# Side-chain choices in a nanobody against a Rhizophagus lipid transfer protein

The starting design is a 118-residue nanobody that sits against the strands and adjoining loops of its target, the phosphatidylglycerol/phosphatidylinositol transfer protein of Rhizophagus. All structures and binding outcomes here are computed, not measured.

Target sequence: MPYRISNIITVSIQPDPPLANQPAIFTISGTLKTGVITTGSKLVIFVLDNNGNTLGEALTDDICSFPGMTCPANYFSLIRKVQILNLPATYSFVVQILDASGKTLGCSLGTVTGTN

Starting binder sequence: QVQLQESGGGLVQAGGSLRLSCAASGSISSVLATGWYRQAPGKEREFVAAIFIRGGTNYADSVKGRFTISRDNAKNTVYLQMNSLKPEDTAVYYCAVLPLTRDRKRYWGQGTQVTVSS

Modelled complex:
Amino acid sequence: MPYRISNIITVSIQPDPPLANQPAIFTISGTLKTGVITTGSKLVIFVLDNNGNTLGEALTDDICSFPGMTCPANYFSLIRKVQILNLPATYSFVVQILDASGKTLGCSLGTVTGTN
Amino acid sequence: QVQLQESGGGLVQAGGSLRLSCAASGSISSVLATGWYRQAPGKEREFVAAIFIRGGTNYADSVKGRFTISRDNAKNTVYLQMNSLKPEDTAVYYCAVLPLTRDRKRYWGQGTQVTVSS
Repeated sequence: MPYRISNIITVSIQPDPPLANQPAIFTISGTLKTGVITTGSKLVIFVLDNNGNTLGEALTDDICSFPGMTCPANYFSLIRKVQILNLPATYSFVVQILDASGKTLGCSLGTVTGTN
Repeated sequence: QVQLQESGGGLVQAGGSLRLSCAASGSISSVLATGWYRQAPGKEREFVAAIFIRGGTNYADSVKGRFTISRDNAKNTVYLQMNSLKPEDTAVYYCAVLPLTRDRKRYWGQGTQVTVSS
């Protein structure tokens, strides 16, 4: 079982980096090489501190309910407003796409440093 | 289920080196982060080092410059190279794995003892 990350997810964040206690807009897109986005497929966004501990609750959304999505699809194009309180100076956002059974179709991680 | 086996601990003189290994087995898809923690008698478990799925690393200030975390994906193994060991590094060292799963649950090894003599 390999330790690897999928390269299928593009994430951009505005503002970058996110400002403390203010929302940021995540633009999340990609095309699957295998698998399919169907009813029950999920977008999950969560945060890790710099030690690898999860912070707070994950945000979970039905992908097929996003504006502009027509399922089934081998693509995703999602815009999500995210606000996470009490972030440490260094943390990572994790963006995960799950199929309907909870299997990971893709994952992206970005690290943020230098905030108040 | 994920099973973790630490190895490489032992008794070493101050100034010496050890390399710890954390080998993962069982039903593992992808690992988001792997960390090393340590616990000395009468103290709380404390963070030592972490390596993230994209290769980023972090170290506790007390070990920066002396310890190096690395990963061998082919063997599902993470290493902690510990150089310039000090008596205050004496502890049970644990690895912890956060797999990329729905429940985001962290799994812990059983620990390996490191004893640094003066």

Numbering runs sequentially along each chain, without an antibody scheme. The binder's CDR1 lays L32 on a hydrophobic patch formed by target F46, L48, V94 and L109. From CDR2, F52 meets target L48 and G52, while N58 hydrogen-bonds to target N50 and N51. CDR3 sets L100 against target Q96, T104 and C107, with R104 on F46 and R106 bonded to N53.

Each mutant is made from, and compared with, the working design, meaning the best so far. Every replacement is in the binder.

## 1. G26→I

Is G26→I better, worse or equivalent for binding?

Prediction: Far worse. G26 in CDR1 has no lasting contact with the target, yet the mutant cannot be placed reliably, so lost contacts do not explain the result. Glycine may permit a backbone shape that branched isoleucine resists.

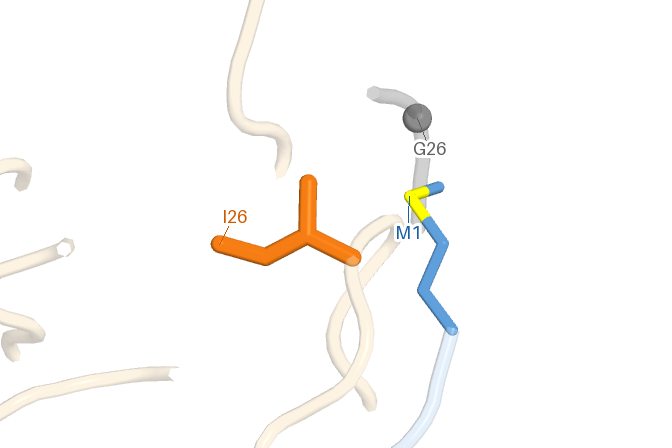
G26→I laid onto the earlier pose near target M1, with the old side chain gray, the new one orange and target residues blue. In every panel, a dashed line is a polar contact in that particular model; the text goes by what most predictions agree on, which may be fewer bonds.

## 2. L32→Y

Might the L32→Y mutant bind more poorly?

Prediction: Yes, much more poorly. Leucine nestles among target F46, L48, V94 and L109, whereas tyrosine yields no dependable binding arrangement. A rigid ring with a polar tip probably fits this greasy patch badly.

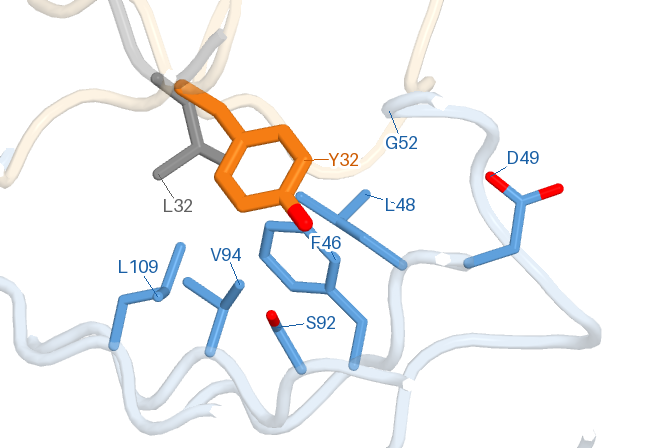
L32→Y laid onto the earlier pose beside target F46, L48, V94 and L109.

## 3. R106→Y

Would R106→Y raise or lower binding relative to the working design?

Prediction: Lower it sharply. R106 in CDR3 hydrogen-bonds to target N53, and with tyrosine the complex becomes uncertain. Arginine's flexible reach and hydrogen-bond donors may suit this polar loop better than a stiff ring.

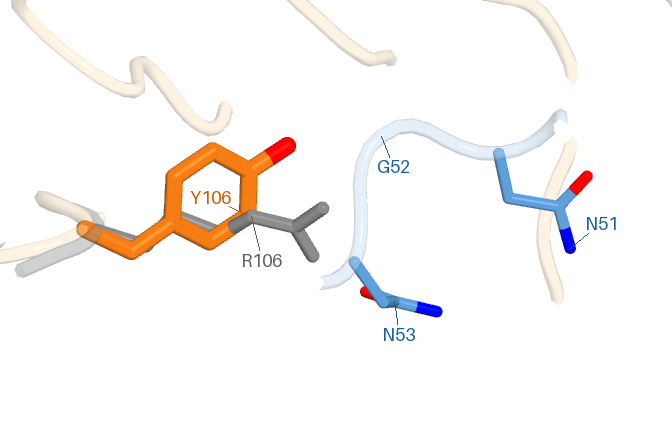
R106→Y laid onto the earlier pose near target N51, G52 and N53.

## 4. R104→Y and R106→Y

Are R104→Y and R106→Y together positive, negative or null for affinity?

Prediction: Strongly negative. These CDR3 arginines contact target F46 and N53 respectively, and the mutant has no reliable placement. Because R106→Y alone does similar damage, the effect of R104→Y remains unknown.

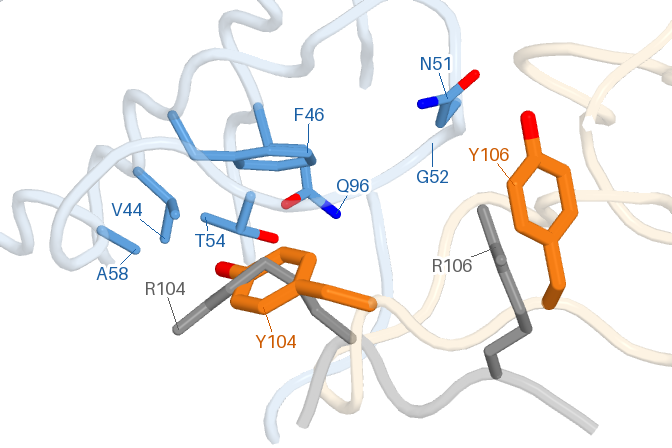
R104→Y and R106→Y with target residues including F46, N51, G52 and Q96.

## 5. R54→D

Does R54→D improve affinity?

Prediction: Yes, it improves. R54 in CDR2 only grazes target S108 and L109, and aspartate likewise just brushes I5 and L109. Neighboring binder I53, however, gains contact with L109. The shorter side chain may let the loop settle closer, though the change of charge could also matter. D54 joins the working design.

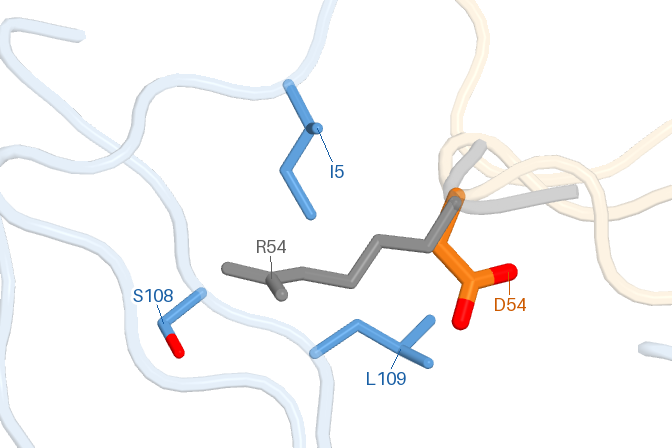
R54→D beside target I5, S108 and L109.

## 6. L32→W and N58→I

Is L32→W with N58→I better, worse or equivalent?

Prediction: Far worse. L32 rests on target F46, L48 and V94, while N58 hydrogen-bonds to N50 and N51. The mutant finds no convincing position on the target. Tryptophan may crowd the patch, and isoleucine's side chain cannot hydrogen-bond, but their effects cannot be separated.

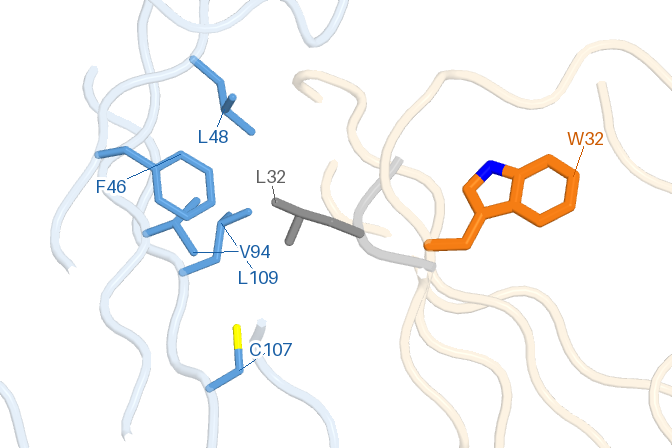
L32→W among target F46, L48, V94, C107 and L109.

## 7. S30→K

Might S30→K weaken binding?

Prediction: Yes, weaker binding is expected. Serine in CDR1 sits against target P2, whereas lysine only skims R4 and S6. A positive charge near R4 may be unwelcome. Binder R102 gains a hydrogen bond to the backbone of target S101, which apparently does not compensate.

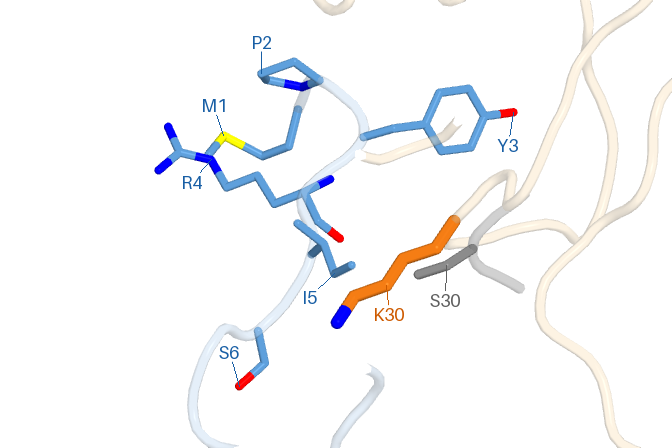
S30→K beside the target's N-terminal residues, including P2, R4 and S6.

## 8. G56→R

Would G56→R raise or lower binding?

Prediction: Raise it, most likely. Glycine at this CDR2 position makes no steady contact. Arginine lies against target T111 and hydrogen-bonds to N50, S92 and T111. Its long chain and branched polar tip seem well suited to bridging these loop and strand residues. R56 is carried forward alongside D54.

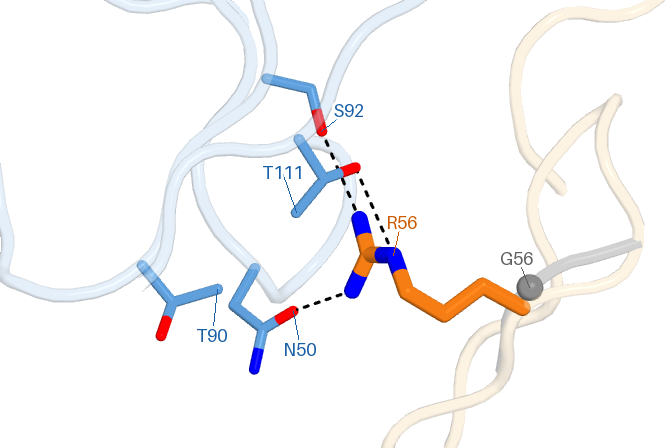
G56→R with target N50, T90, S92 and T111.

## 9. I53→P and R56→V

Are I53→P and R56→V together positive, negative or null?

Prediction: Strongly negative. I53 contacts target R4, I5 and L109, and R56 bonds to N50, S92 and T111. With both replaced, no trustworthy complex emerges. Proline could distort CDR2, and valine lacks arginine's reach and polar tip, so either or both may be responsible.

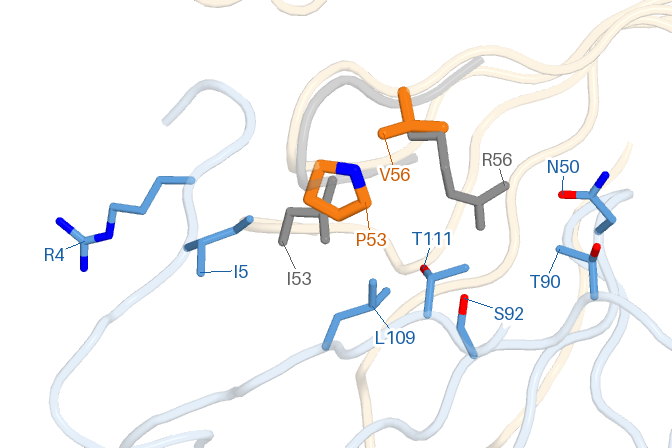
R56→V and I53→P laid onto the earlier pose near target I5, N50, S92, L109 and T111.

## 10. L32→Y and N58→Q

Does L32→Y with N58→Q improve affinity?

Prediction: No, it drops steeply. In the working design, L32 touches target F46 and V94, and N58 bonds to N50 and N51. The mutant's placement is unresolved. L32→Y was already very costly in the starting design, so this says little about lengthening the amide at 58.

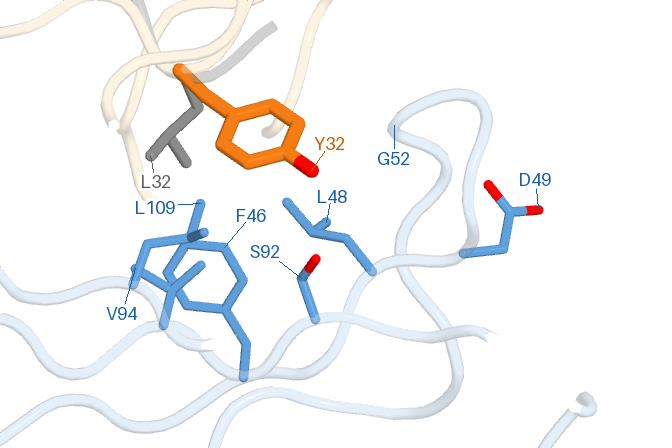
L32→Y with target residues including F46, L48, V94 and L109.

## 11. R56→Q

Is R56→Q better, worse or equivalent?

Prediction: Far worse. Glutamine keeps the contact and hydrogen bond with target T111 but loses arginine's bonds to N50 and S92. It is probably too short to span the site. That may not explain the whole drop, since the earlier glycine design also lacked those bonds.

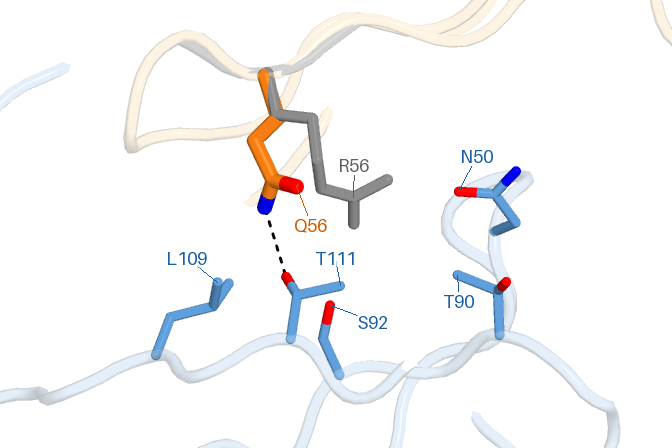
R56→Q with target N50, T90, S92, L109 and T111.

## 12. A33→V and T34→A

Might A33→V with T34→A bind more poorly?

Prediction: No, it should bind better. In CDR1, valine turns alanine's glancing touch on target G52 into a firm contact, while position 34 gives up a faint one with Y3. Binder S30 also loses a hydrogen bond to the backbone of target R4, and binder L98 loses contact with L48. A closer fit against G52 may outweigh these losses, but neither replacement is tested alone. Both enter the working design.

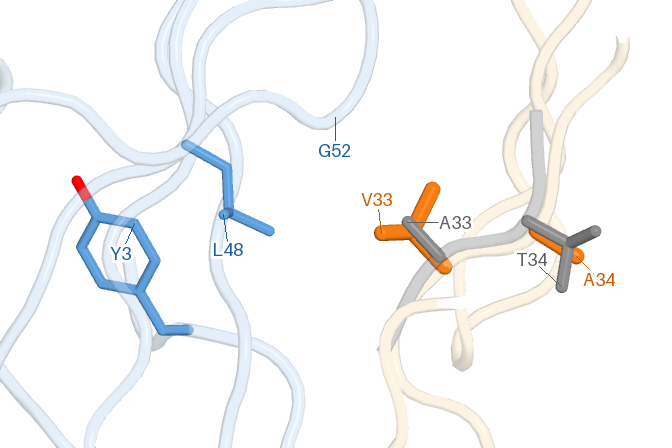
A33→V and T34→A near target Y3, L48 and G52.

## 13. D54→Y

Would D54→Y raise or lower binding?

Prediction: Lower it, most likely. Aspartate merely brushes target L109 and T111. Tyrosine presses against R4, S6 and L109, and binder L32 regains L109, so the added contacts do not account for the decline. Taken with the earlier arginine, this suggests that position 54 prefers a small or acidic side chain.

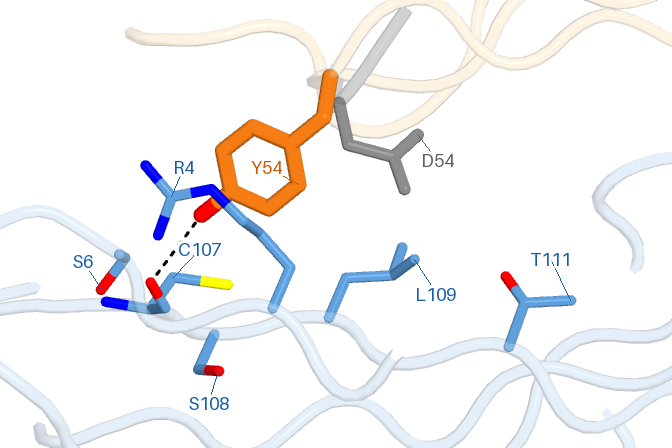
D54→Y with target residues including R4, S6, L109 and T111.

## 14. L100→I

Is L100→I positive, negative or null for affinity?

Prediction: Null, most likely. Isoleucine in CDR3 keeps leucine's contacts with target T104 and C107 but loses Q96, while binder L98 recovers L48. The site seems to accept either hydrophobic shape. The working design keeps leucine.

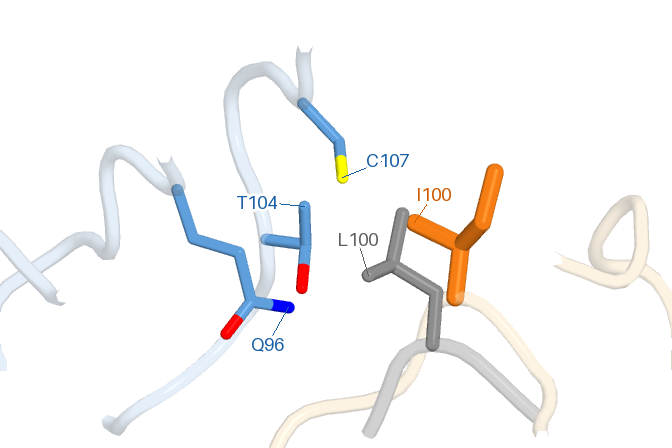
L100→I against target Q96, T104 and C107.

## 15. F52→S

Does F52→S improve affinity?

Prediction: No, it falls greatly. The CDR2 phenylalanine lies against target L48, N50 and G52, while serine holds no steady contact. Removing the ring probably leaves a gap over this surface.

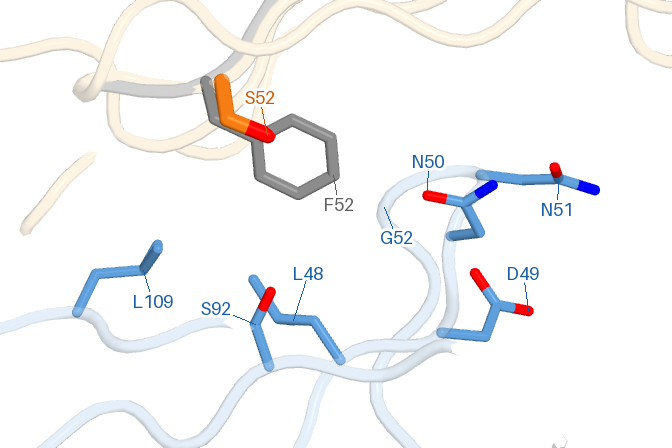
F52→S near target L48, N50 and G52.

## 16. F52→H

Is F52→H better, worse or equivalent?

Prediction: Far worse. Histidine touches target N50 and hydrogen-bonds to its backbone, but loses L48 and G52, and the binder shifts. Binder A50 and D54 pick up target N51 and Y3 respectively, while I53 loses L109 and N58 loses its bond to the N50 backbone. A smaller, polar ring appears to be a poor substitute beside L48.

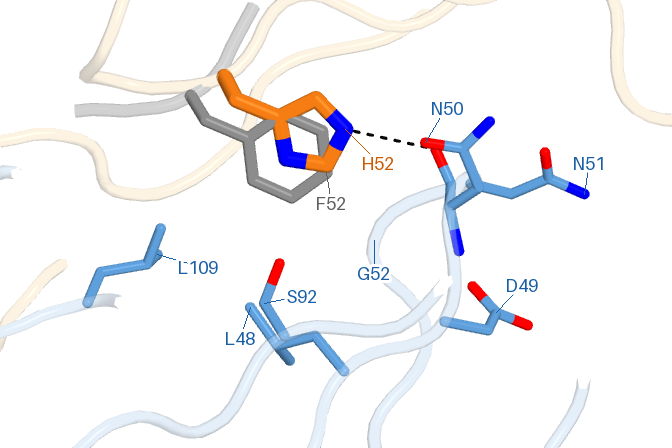
F52→H with target residues including L48, N50, N51 and G52.

## 17. F52→Y

Might F52→Y weaken binding?

Prediction: Yes, though less than serine or histidine does. Tyrosine retains contact with target L48 and G52 and adds hydrogen bonds to the backbone of D49, N50 and G52. It no longer rests against N50, however, and binder I53 loses L109. Accommodating the hydroxyl may cost more than its bonds return.

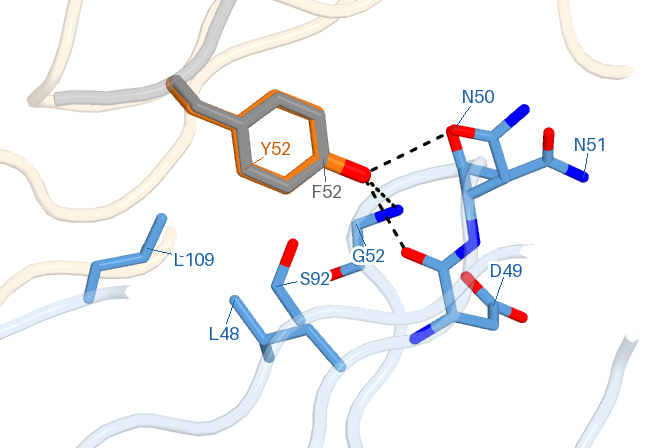
F52→Y with target L48, D49, N50, G52 and L109.

## What the predictions favor

The best design carries A33→V, T34→A, R54→D and G56→R. It is predicted to bind far better than the starting design, with a confidently modelled interface.

Final binder sequence: QVQLQESGGGLVQAGGSLRLSCAASGSISSVLVAGWYRQAPGKEREFVAAIFIDGRTNYADSVKGRFTISRDNAKNTVYLQMNSLKPEDTAVYYCAVLPLTRDRKRYWGQGTQVTVSS

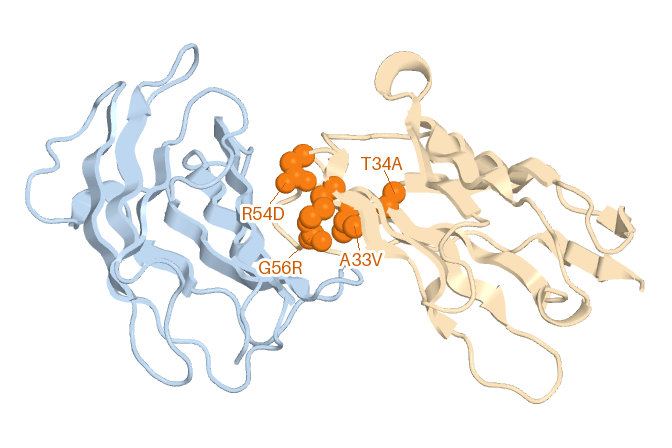
The final complex, with the target pale blue, the binder pale orange and side chains that differ from the start as orange spheres.

On the target's hydrophobic strands, the predictions favor closely fitting nonpolar side chains: binder L32 on F46, L48 and V94, F52 over L48 and the adjoining loop, and I53 on L109. Leucine and isoleucine serve about equally at 100. V33 against target G52 is favored as a pair with A34.

Around the target's N50–N53 loop, they favor hydrogen bonding with the right reach. Binder R56 links N50 to S92 and T111, and R106 holds N53 and the G52 backbone. N58 bonds to N50 and N51, although it is never varied alone. At 54, aspartate is preferred despite making little contact.

The predictions argue against isoleucine at 26, lysine at 30, large aromatics at 32, smaller or more polar residues at 52, bulk at 54, glutamine at 56 and tyrosine at 106. As the tyrosines at 52 and 54 suggest, extra contacts or hydrogen bonds do not by themselves improve predicted binding.